# Minibinder design against a DUF6950 family protein from Stappiaceae

Target sequence: MNQLEIAISATLQSWRKDPFTWEDANCGKRLGDYARRLTGFDPAAHWRGFRCGAEKTLEEVHAQGGMLAVLDTALTRAGWKRVQAPARGDIILADVRGHEASGLYLGDGKAAYSLESGVLTTGGGTVLASWRWTI

Starting binder: MSERERREREHARIRRELDRTARRARRALRAAGDGEESRKARARLRSLLRHVEIAKQALEEDPDSDQFDEFIERLDSILR

Structure prediction before any mutation:
């Protein structure tokens, strides 16, 4: 199994095993865990000290220009490249039934989203942005 | 019973469970009141309703997935 598949498998297993928390294991921080597994570098590192509940976390995301801006800043700083079409292993931002969600793209339109209520894999999202690790 | 009929029955079961959970969340939302002390609870309930809608989308795509029973159980636990 190659490095990408190992990181994807470990990430999905961890998301199902460990509880979601806004303070330490929210969607963005959990995607940071994936990026660290794959690349050795944590794009969410500066967010690890920001240990707040949902309201303050979302306020800070809004203050920084929204989810797209936050993801783009963190991921580009960590060496990920913005790409036009998603591929397996990309970190994405998607519109899922009118709500923005970030996720791990699995291929064929499907991505895994780590929500407070659990992990859901669905192809029902429209990809708004995608970032890829290319060496 | 045919494989198609079995799949349709399982789809209907999961959908009924998601609808039941959504009804619980909506009842809790109506009961929460509109005061500041309830604002956090209301926001969480609205978020859970959004998550049910995403799960319904996933159900239309793959009704045989094993992700739904676990998801419903976690939603029920949160709503307890």
């Amino acid at each position: 199994m190659n490095q990408l598949e190992i990181a994807i498998s470990a990430t999905l297993q961890s998301w199902r095993k460990d509880p979601f928390t806004w303070e330490d294991a929210n969607c963005g921080k959990r995607l940071g865990d994936y990026a660290r597994r794959l690349t050795g570098f944590d794009p969410a590192a500066h967010w690890r000290g920001f240990r707040c509940g949902a309201e303050k976390t979302l306020e800070e995301v809004h203050a920084q220009g929204g989810m797209l801006a936050v993801l783009d800043t963190a991921l580009t700083r960590a060496g990920w490249k913005r790409v036009q079409a998603p591929a397996r292993g990309d970190i994405i931002l998607a519109d899922v039934r009118g709500h923005e969600a970030s996720g791990l793209y699995l291929g064929d339109g499907k991505a895994a989203y780590s929500l407070e209520s659990g992990v859901l894999t669905t192809g029902g999202g429209t990809v708004l942005a995608s970032w890829r690790w290319t060496i | 019973m045919s494989e198609r009929e079995r799949r349709e029955r399982e789809h209907a079961r999961i959908r009924r469970e998601l609808d039941r959970t959504a009804r619980r969340a909506r009842r809790a939302l109506r009961a929460a009141g509109d005061g500041e002390e309830s604002r956090k609870a209301r926001a969480r309930l609205r978020s859970l309703l959004r998550h049910v809608e995403i799960a319904k989308q996933a159900l239309e795509e793959d009704p045989d997935s094993d992700q739904f029973d676990e998801f419903i159980e976690r939603l029920d636990s949160i709503l307890r």

All structures and outcomes here come from computational prediction and have not been tested experimentally.

## Mutant 1

Q: What does R50W + Q57E do in the binder's second helix?

A: The pair is expected to help greatly. W50 keeps the arginine's packing against target H99 and adds a hydrogen bond to the backbone of target V96. E57 trades the glutamine's hydrogen bond to target R97 for a salt bridge, a natural pairing of opposite charges. Either could be responsible, and both enter the parent sequence, the best design so far.

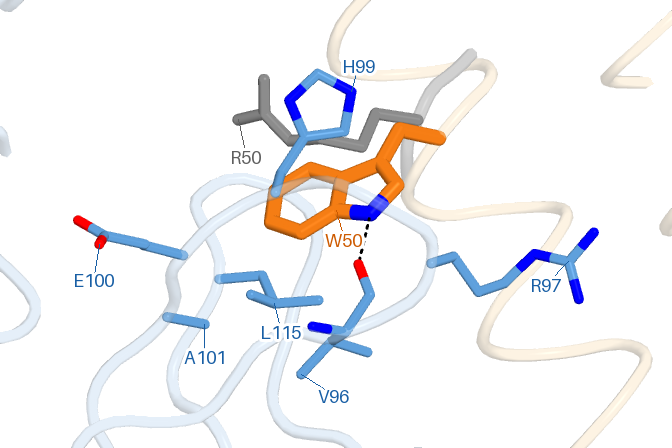
R50W near target V96, H99 and A101, with the old side chain gray, the new one orange and target residues blue. Throughout, dashed lines are the polar contacts of just the one model drawn; the text follows the consensus of the predictions, so the two can differ.

## Mutant 2

Q: How does F71Y fare in the third helix?

A: It is expected to hurt badly. Both rings pack against target S117, G118 and L120, so these contacts do not explain the drop. The added hydroxyl may be hard to accommodate there. F71 stays.

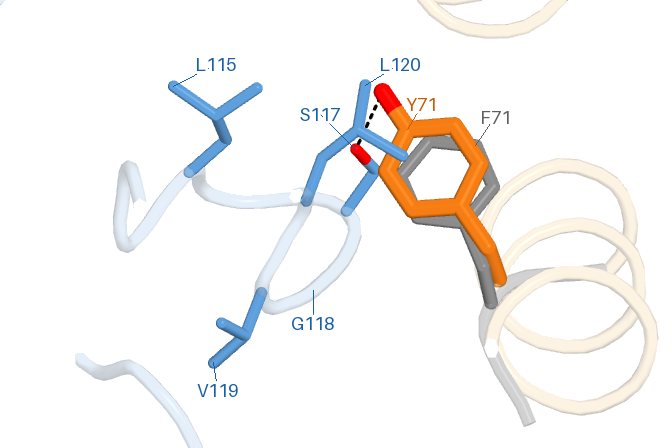
F71Y beside target S117, G118 and L120.

## Mutant 3

Q: What follows from K40E + S47E in the second helix?

A: This mutant is expected to hurt binding. Binder K40 had a salt bridge to target E55, while E40 puts a like charge there. Binder S47 had no steady contact, while E47 approaches target E116. Repulsion at either spot is plausible, and the pair is dropped.

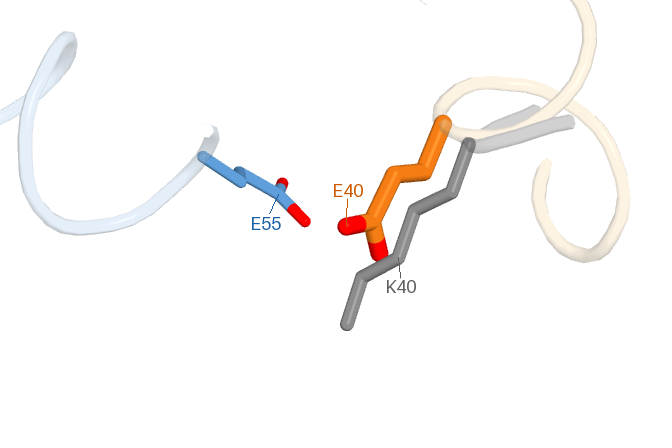
K40E beside target E55.

## Mutant 4

Q: What about R44A + Q67F + F71I, spanning the second and third helices?

A: These replacements are expected to hurt severely, and no reliable binding pose emerges. They remove binder R44's salt bridge to target E116, the glutamine that hydrogen-bonds to target T121's backbone, and the ring against target L120. Blame cannot be divided, and none is kept.

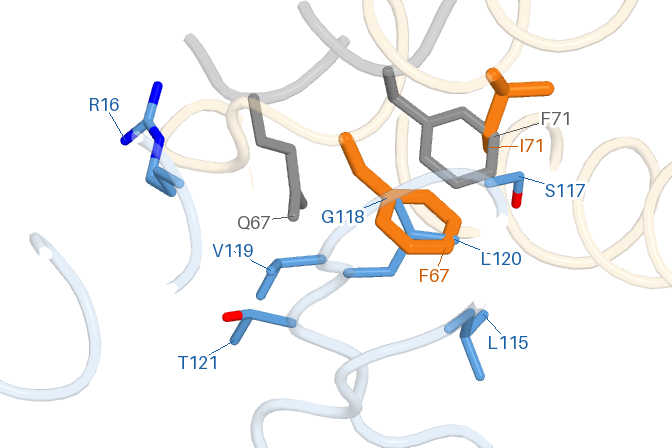
Q67F + F71I laid onto the parent's pose, near target S117, L120 and T121.

## Mutant 5

Q: How does R44I + E53D + E70L compare with the parent sequence?

A: It is expected to hurt greatly and is discarded. Binder positions 44, 53 and 70 lose salt bridges to target E116, R97 and R16, respectively. I44 finds no steady partner, the shorter D53 only packs against target R97, and L70 grazes the surface. The lost charge pairs are a likely cause.

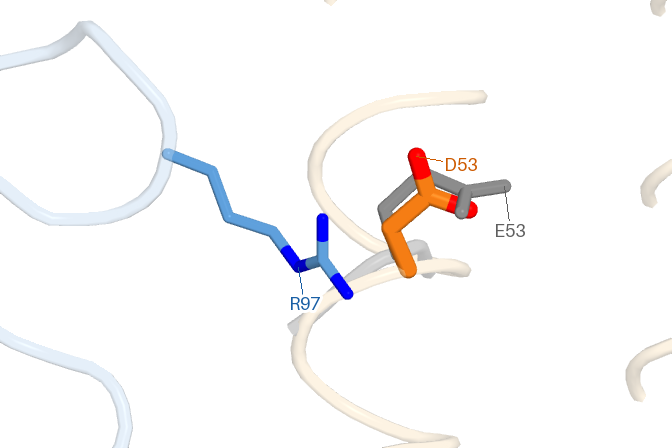
E53D beside target R97.

## Mutant 6

Q: What does T21S do in the first helix?

A: It is expected to help, and it joins the parent sequence. Neither threonine nor serine touches the target steadily, so contacts offer no explanation.

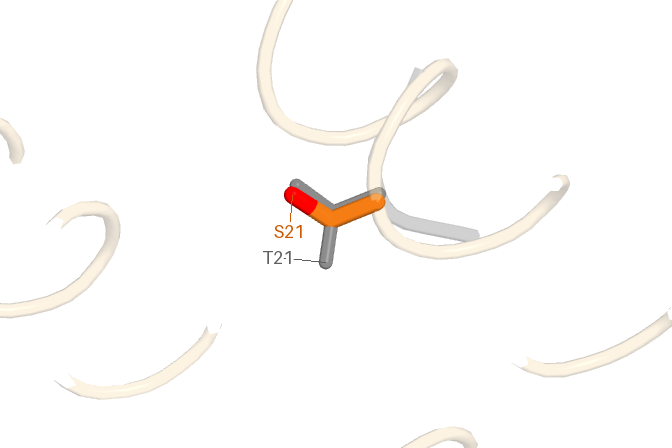
T21S, with no target residue close enough to draw.

## Mutant 7

Q: What happens with Q67E + F71E in the third helix?

A: The pair is expected to hurt heavily, leaving the binder's placement uncertain. Binder Q67 and F71 both packed against target L120, and two carboxylates probably suit that nonpolar side chain poorly. The parent sequence stands.

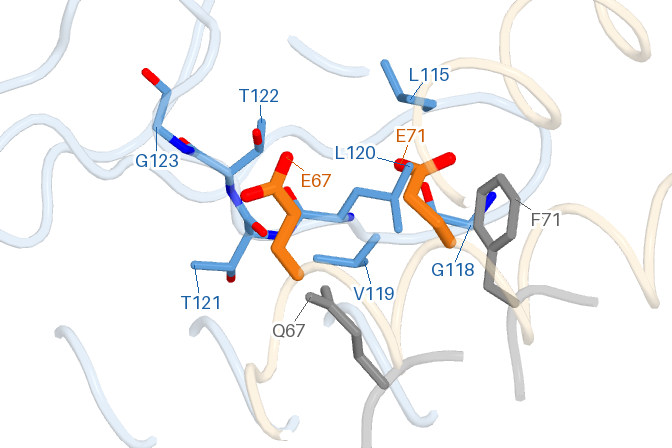
Q67E + F71E laid onto the parent's pose, near target G118, L120 and T121.

## Mutant 8

Q: How does E53Q + I54R fare in the second helix?

A: It is expected to hurt greatly, with no dependable pose, and is set aside. Q53 cannot reproduce the glutamate's salt bridge to target R97. Binder I54 lay against target V96, L120 and T122, a largely nonpolar patch where arginine's charge may be costly.

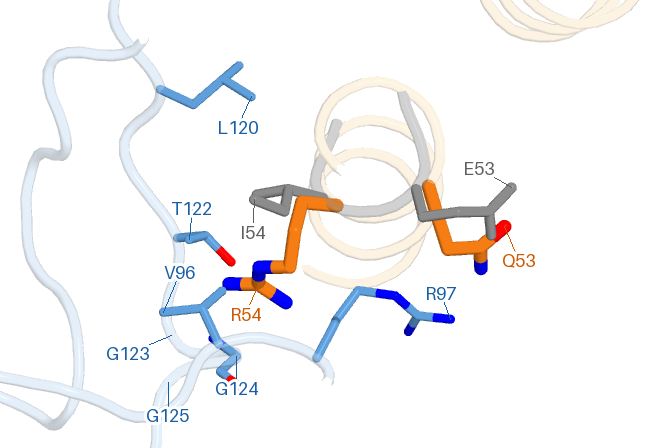
E53Q + I54R laid onto the parent's pose, near target V96, R97 and L120.

## Mutant 9

Q: What is the effect of W50Q + A55I + F71S?

A: Together they are expected to hurt severely, and the complex cannot be modelled with confidence. The binder gives up one ring against target H99 and A101 and another against target L120. Isoleucine may also crowd the spot where A55 met target L120. None carries forward.

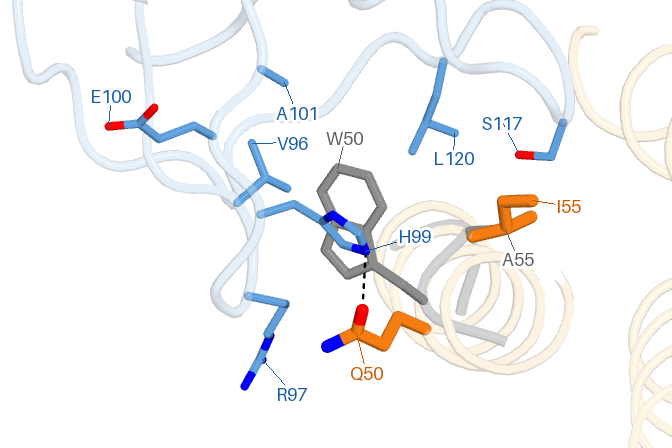
W50Q + A55I near target V96, H99 and L120.

## Mutant 10

Q: Where does A55M + E57L + R74Y leave the design?

A: This combination is expected to hurt badly and is dropped. Binder M55 and Y74 still touch target L120 and S117, respectively. However, L57 only packs against target R97, and binder E53 loses its salt bridge there too. Leaving that arginine without either acidic partner may contribute.

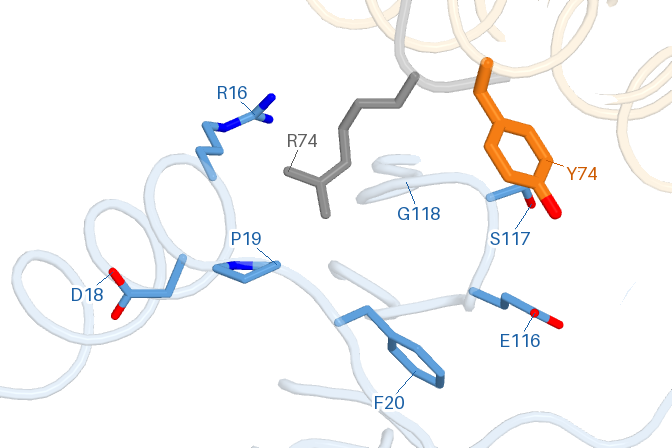
R74Y near target R16, F20 and S117.

## Mutant 11

Q: What does S47E do alone?

A: It is expected to hurt, so S47 stays. As in mutant 3, a position with no steady contact now brings negative charge near target E116, suggesting repulsion in this pose.

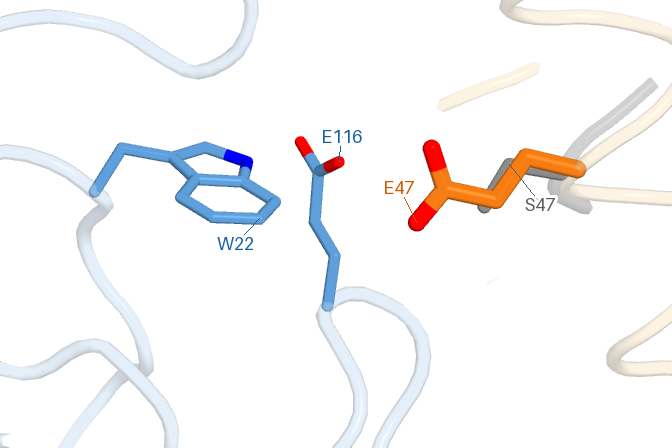
S47E near target W22 and E116.

## Mutant 12

Q: How does R44Y + R74M turn out?

A: The pair is expected to hurt greatly and is not kept. Binder Y44 packs against target E116 but cannot form the arginine's salt bridge, while M74 preserves contact with target S117. Losing positive charge near target E116 may matter, although neither replacement is isolated.

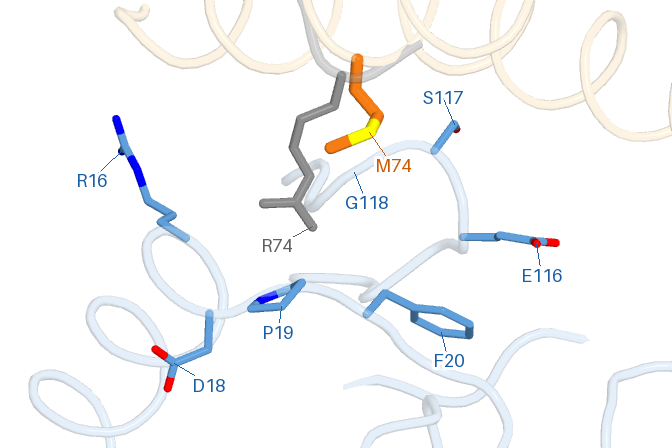
R74M near target R16, E116 and S117.

## Mutant 13

Q: What does K40E do alone?

A: It is expected to make little difference, and the parent sequence is unchanged. A like charge near target E55 replaces the salt bridge, so that bridge appears dispensable. Together with mutant 11, this points to S47E as the main cost in mutant 3.

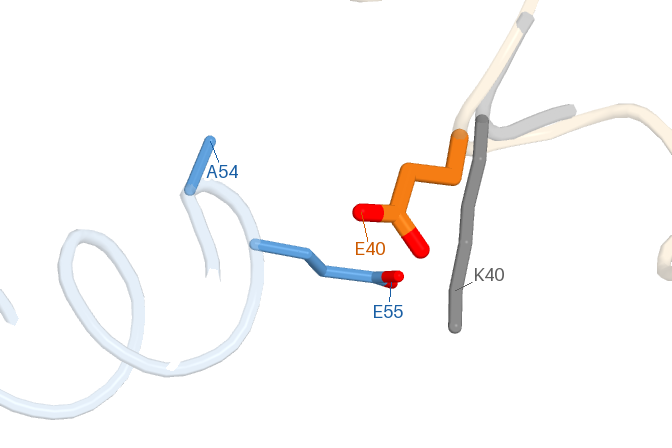
K40E beside target A54 and E55.

## Mutant 14

Q: What comes of E61S, late in the second helix?

A: This replacement is expected to hurt. Binder E61 hydrogen-bonded to target T122 and the backbone of target G123 and G124. Serine makes no steady contact, probably because it is too short to reach. E61 remains.

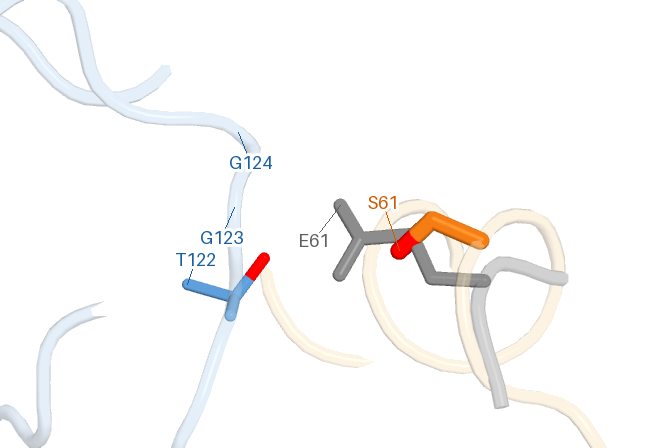
E61S near target T122, G123 and G124.

## Mutant 15

Q: How does K40E + S47E + W50R fare?

A: The trio is expected to help and becomes the parent sequence. Binder E40 replaces the lysine's salt bridge with hydrogen bonds to the backbone of target A54 and E55. E47 now packs against target W22 and L58. R50 still touches target H99, but hydrogen-bonds to the backbone of target E100 instead of V96.

Binder I54 also leaves target L120 and T122, which suggests the helix has shifted. That could explain why the glutamates from mutant 3 now fit, but W50R is never tested alone.

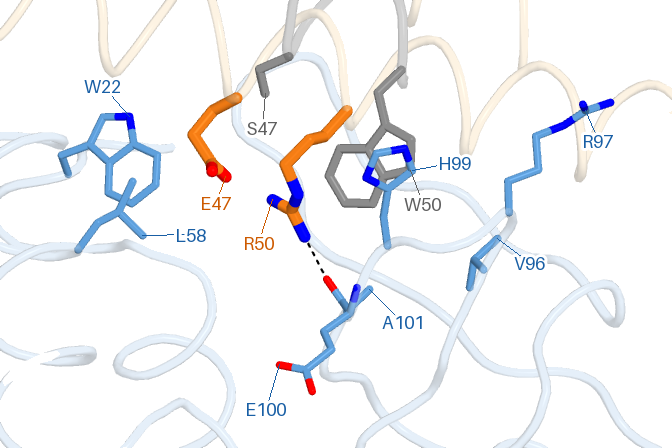
W50R + S47E near target W22, L58, H99 and E100.

## Mutant 16

Q: What does Q67N + R74F do in the third helix?

A: It is expected to hurt and is dropped. The shorter N67 loses the glutamine's packing against target L120 and its hydrogen bond to target T121's backbone. F74 keeps contact with target S117 and adds target E116. Lost reach or lost charge could be responsible.

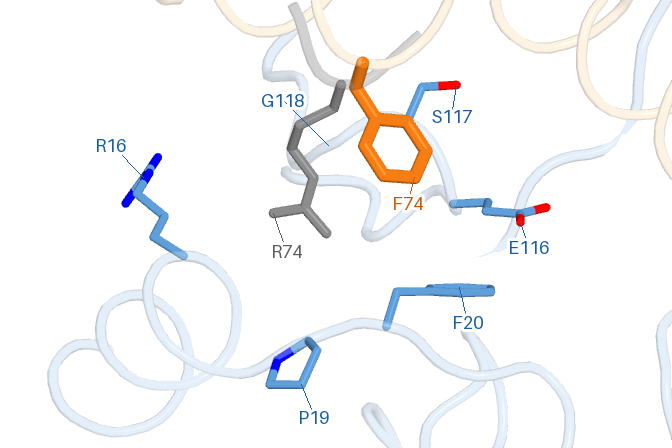
R74F near target F20, E116 and S117.

## Mutant 17

Q: What is the result of R50N + E61Q?

A: It is expected to leave binding about the same, and the parent sequence stays. Binder N50 hydrogen-bonds to target H99 in place of the arginine's bond to target E100's backbone. Q61 loses a salt bridge to target K110 and a backbone hydrogen bond, but still packs against target G123 and G124. Neither charge seems essential, unless the effects cancel.

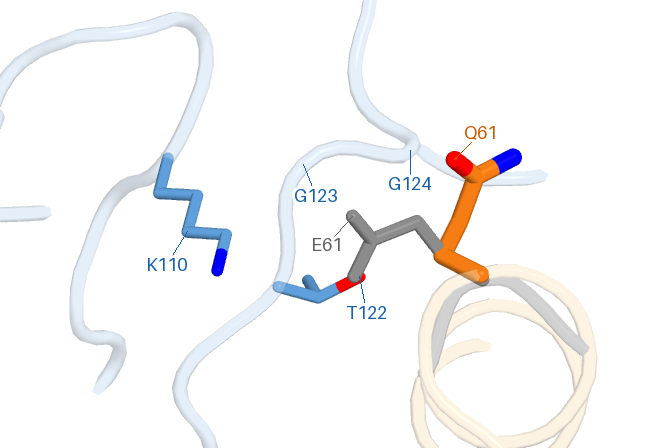
E61Q near target K110, G123 and G124.

## The resulting design

Mutant 15 is the best overall and is predicted to bind far better than the start. It carries T21S + K40E + S47E + Q57E, with position 50 back to arginine.

Final binder: MSERERREREHARIRRELDRSARRARRALRAAGDGEESREARARLRELLRHVEIAKEALEEDPDSDQFDEFIERLDSILR

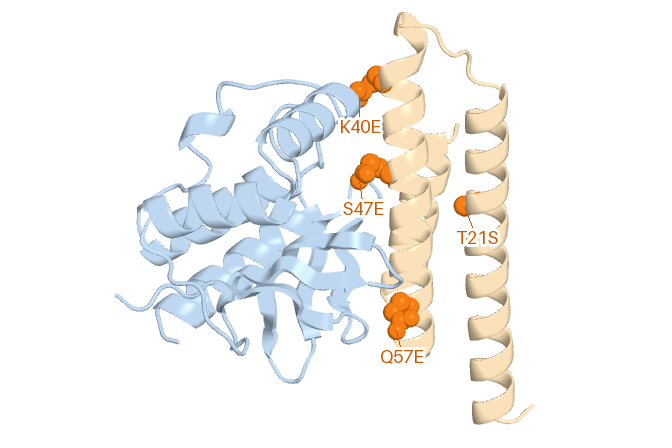
The final complex, with the target pale blue, the binder pale orange and side chains that differ from the start as orange spheres.

## What this target wants

The predictions favor nonpolar packing surrounded by polar contacts, supplied by the binder's second and third helices. The clearest preference is phenylalanine at binder position 71, against target L115, S117, G118 and L120, where even tyrosine is expected to hurt badly. Combined replacements also suggest keeping a hydrophobic residue at 54, against target V96 and L115, and a small one at 55.

Around this core, the favored binder has acids at 53 and 57 near target R97, R44 paired with target E116, and Q67 reaching target T121's backbone. R74 beside target S117 is also retained, though these preferences all rest on combined replacements. Position 61 appears to need a long polar side chain that reaches target G123 and G124, while position 50 accepts several kinds beside target H99.

The predictions argue against charge in the nonpolar core, shortening side chains that reach the target's backbone, and placing an acid close to target E116. Glutamate at binder position 47 is favored only alongside E40 and R50, where it rests against target W22 and L58.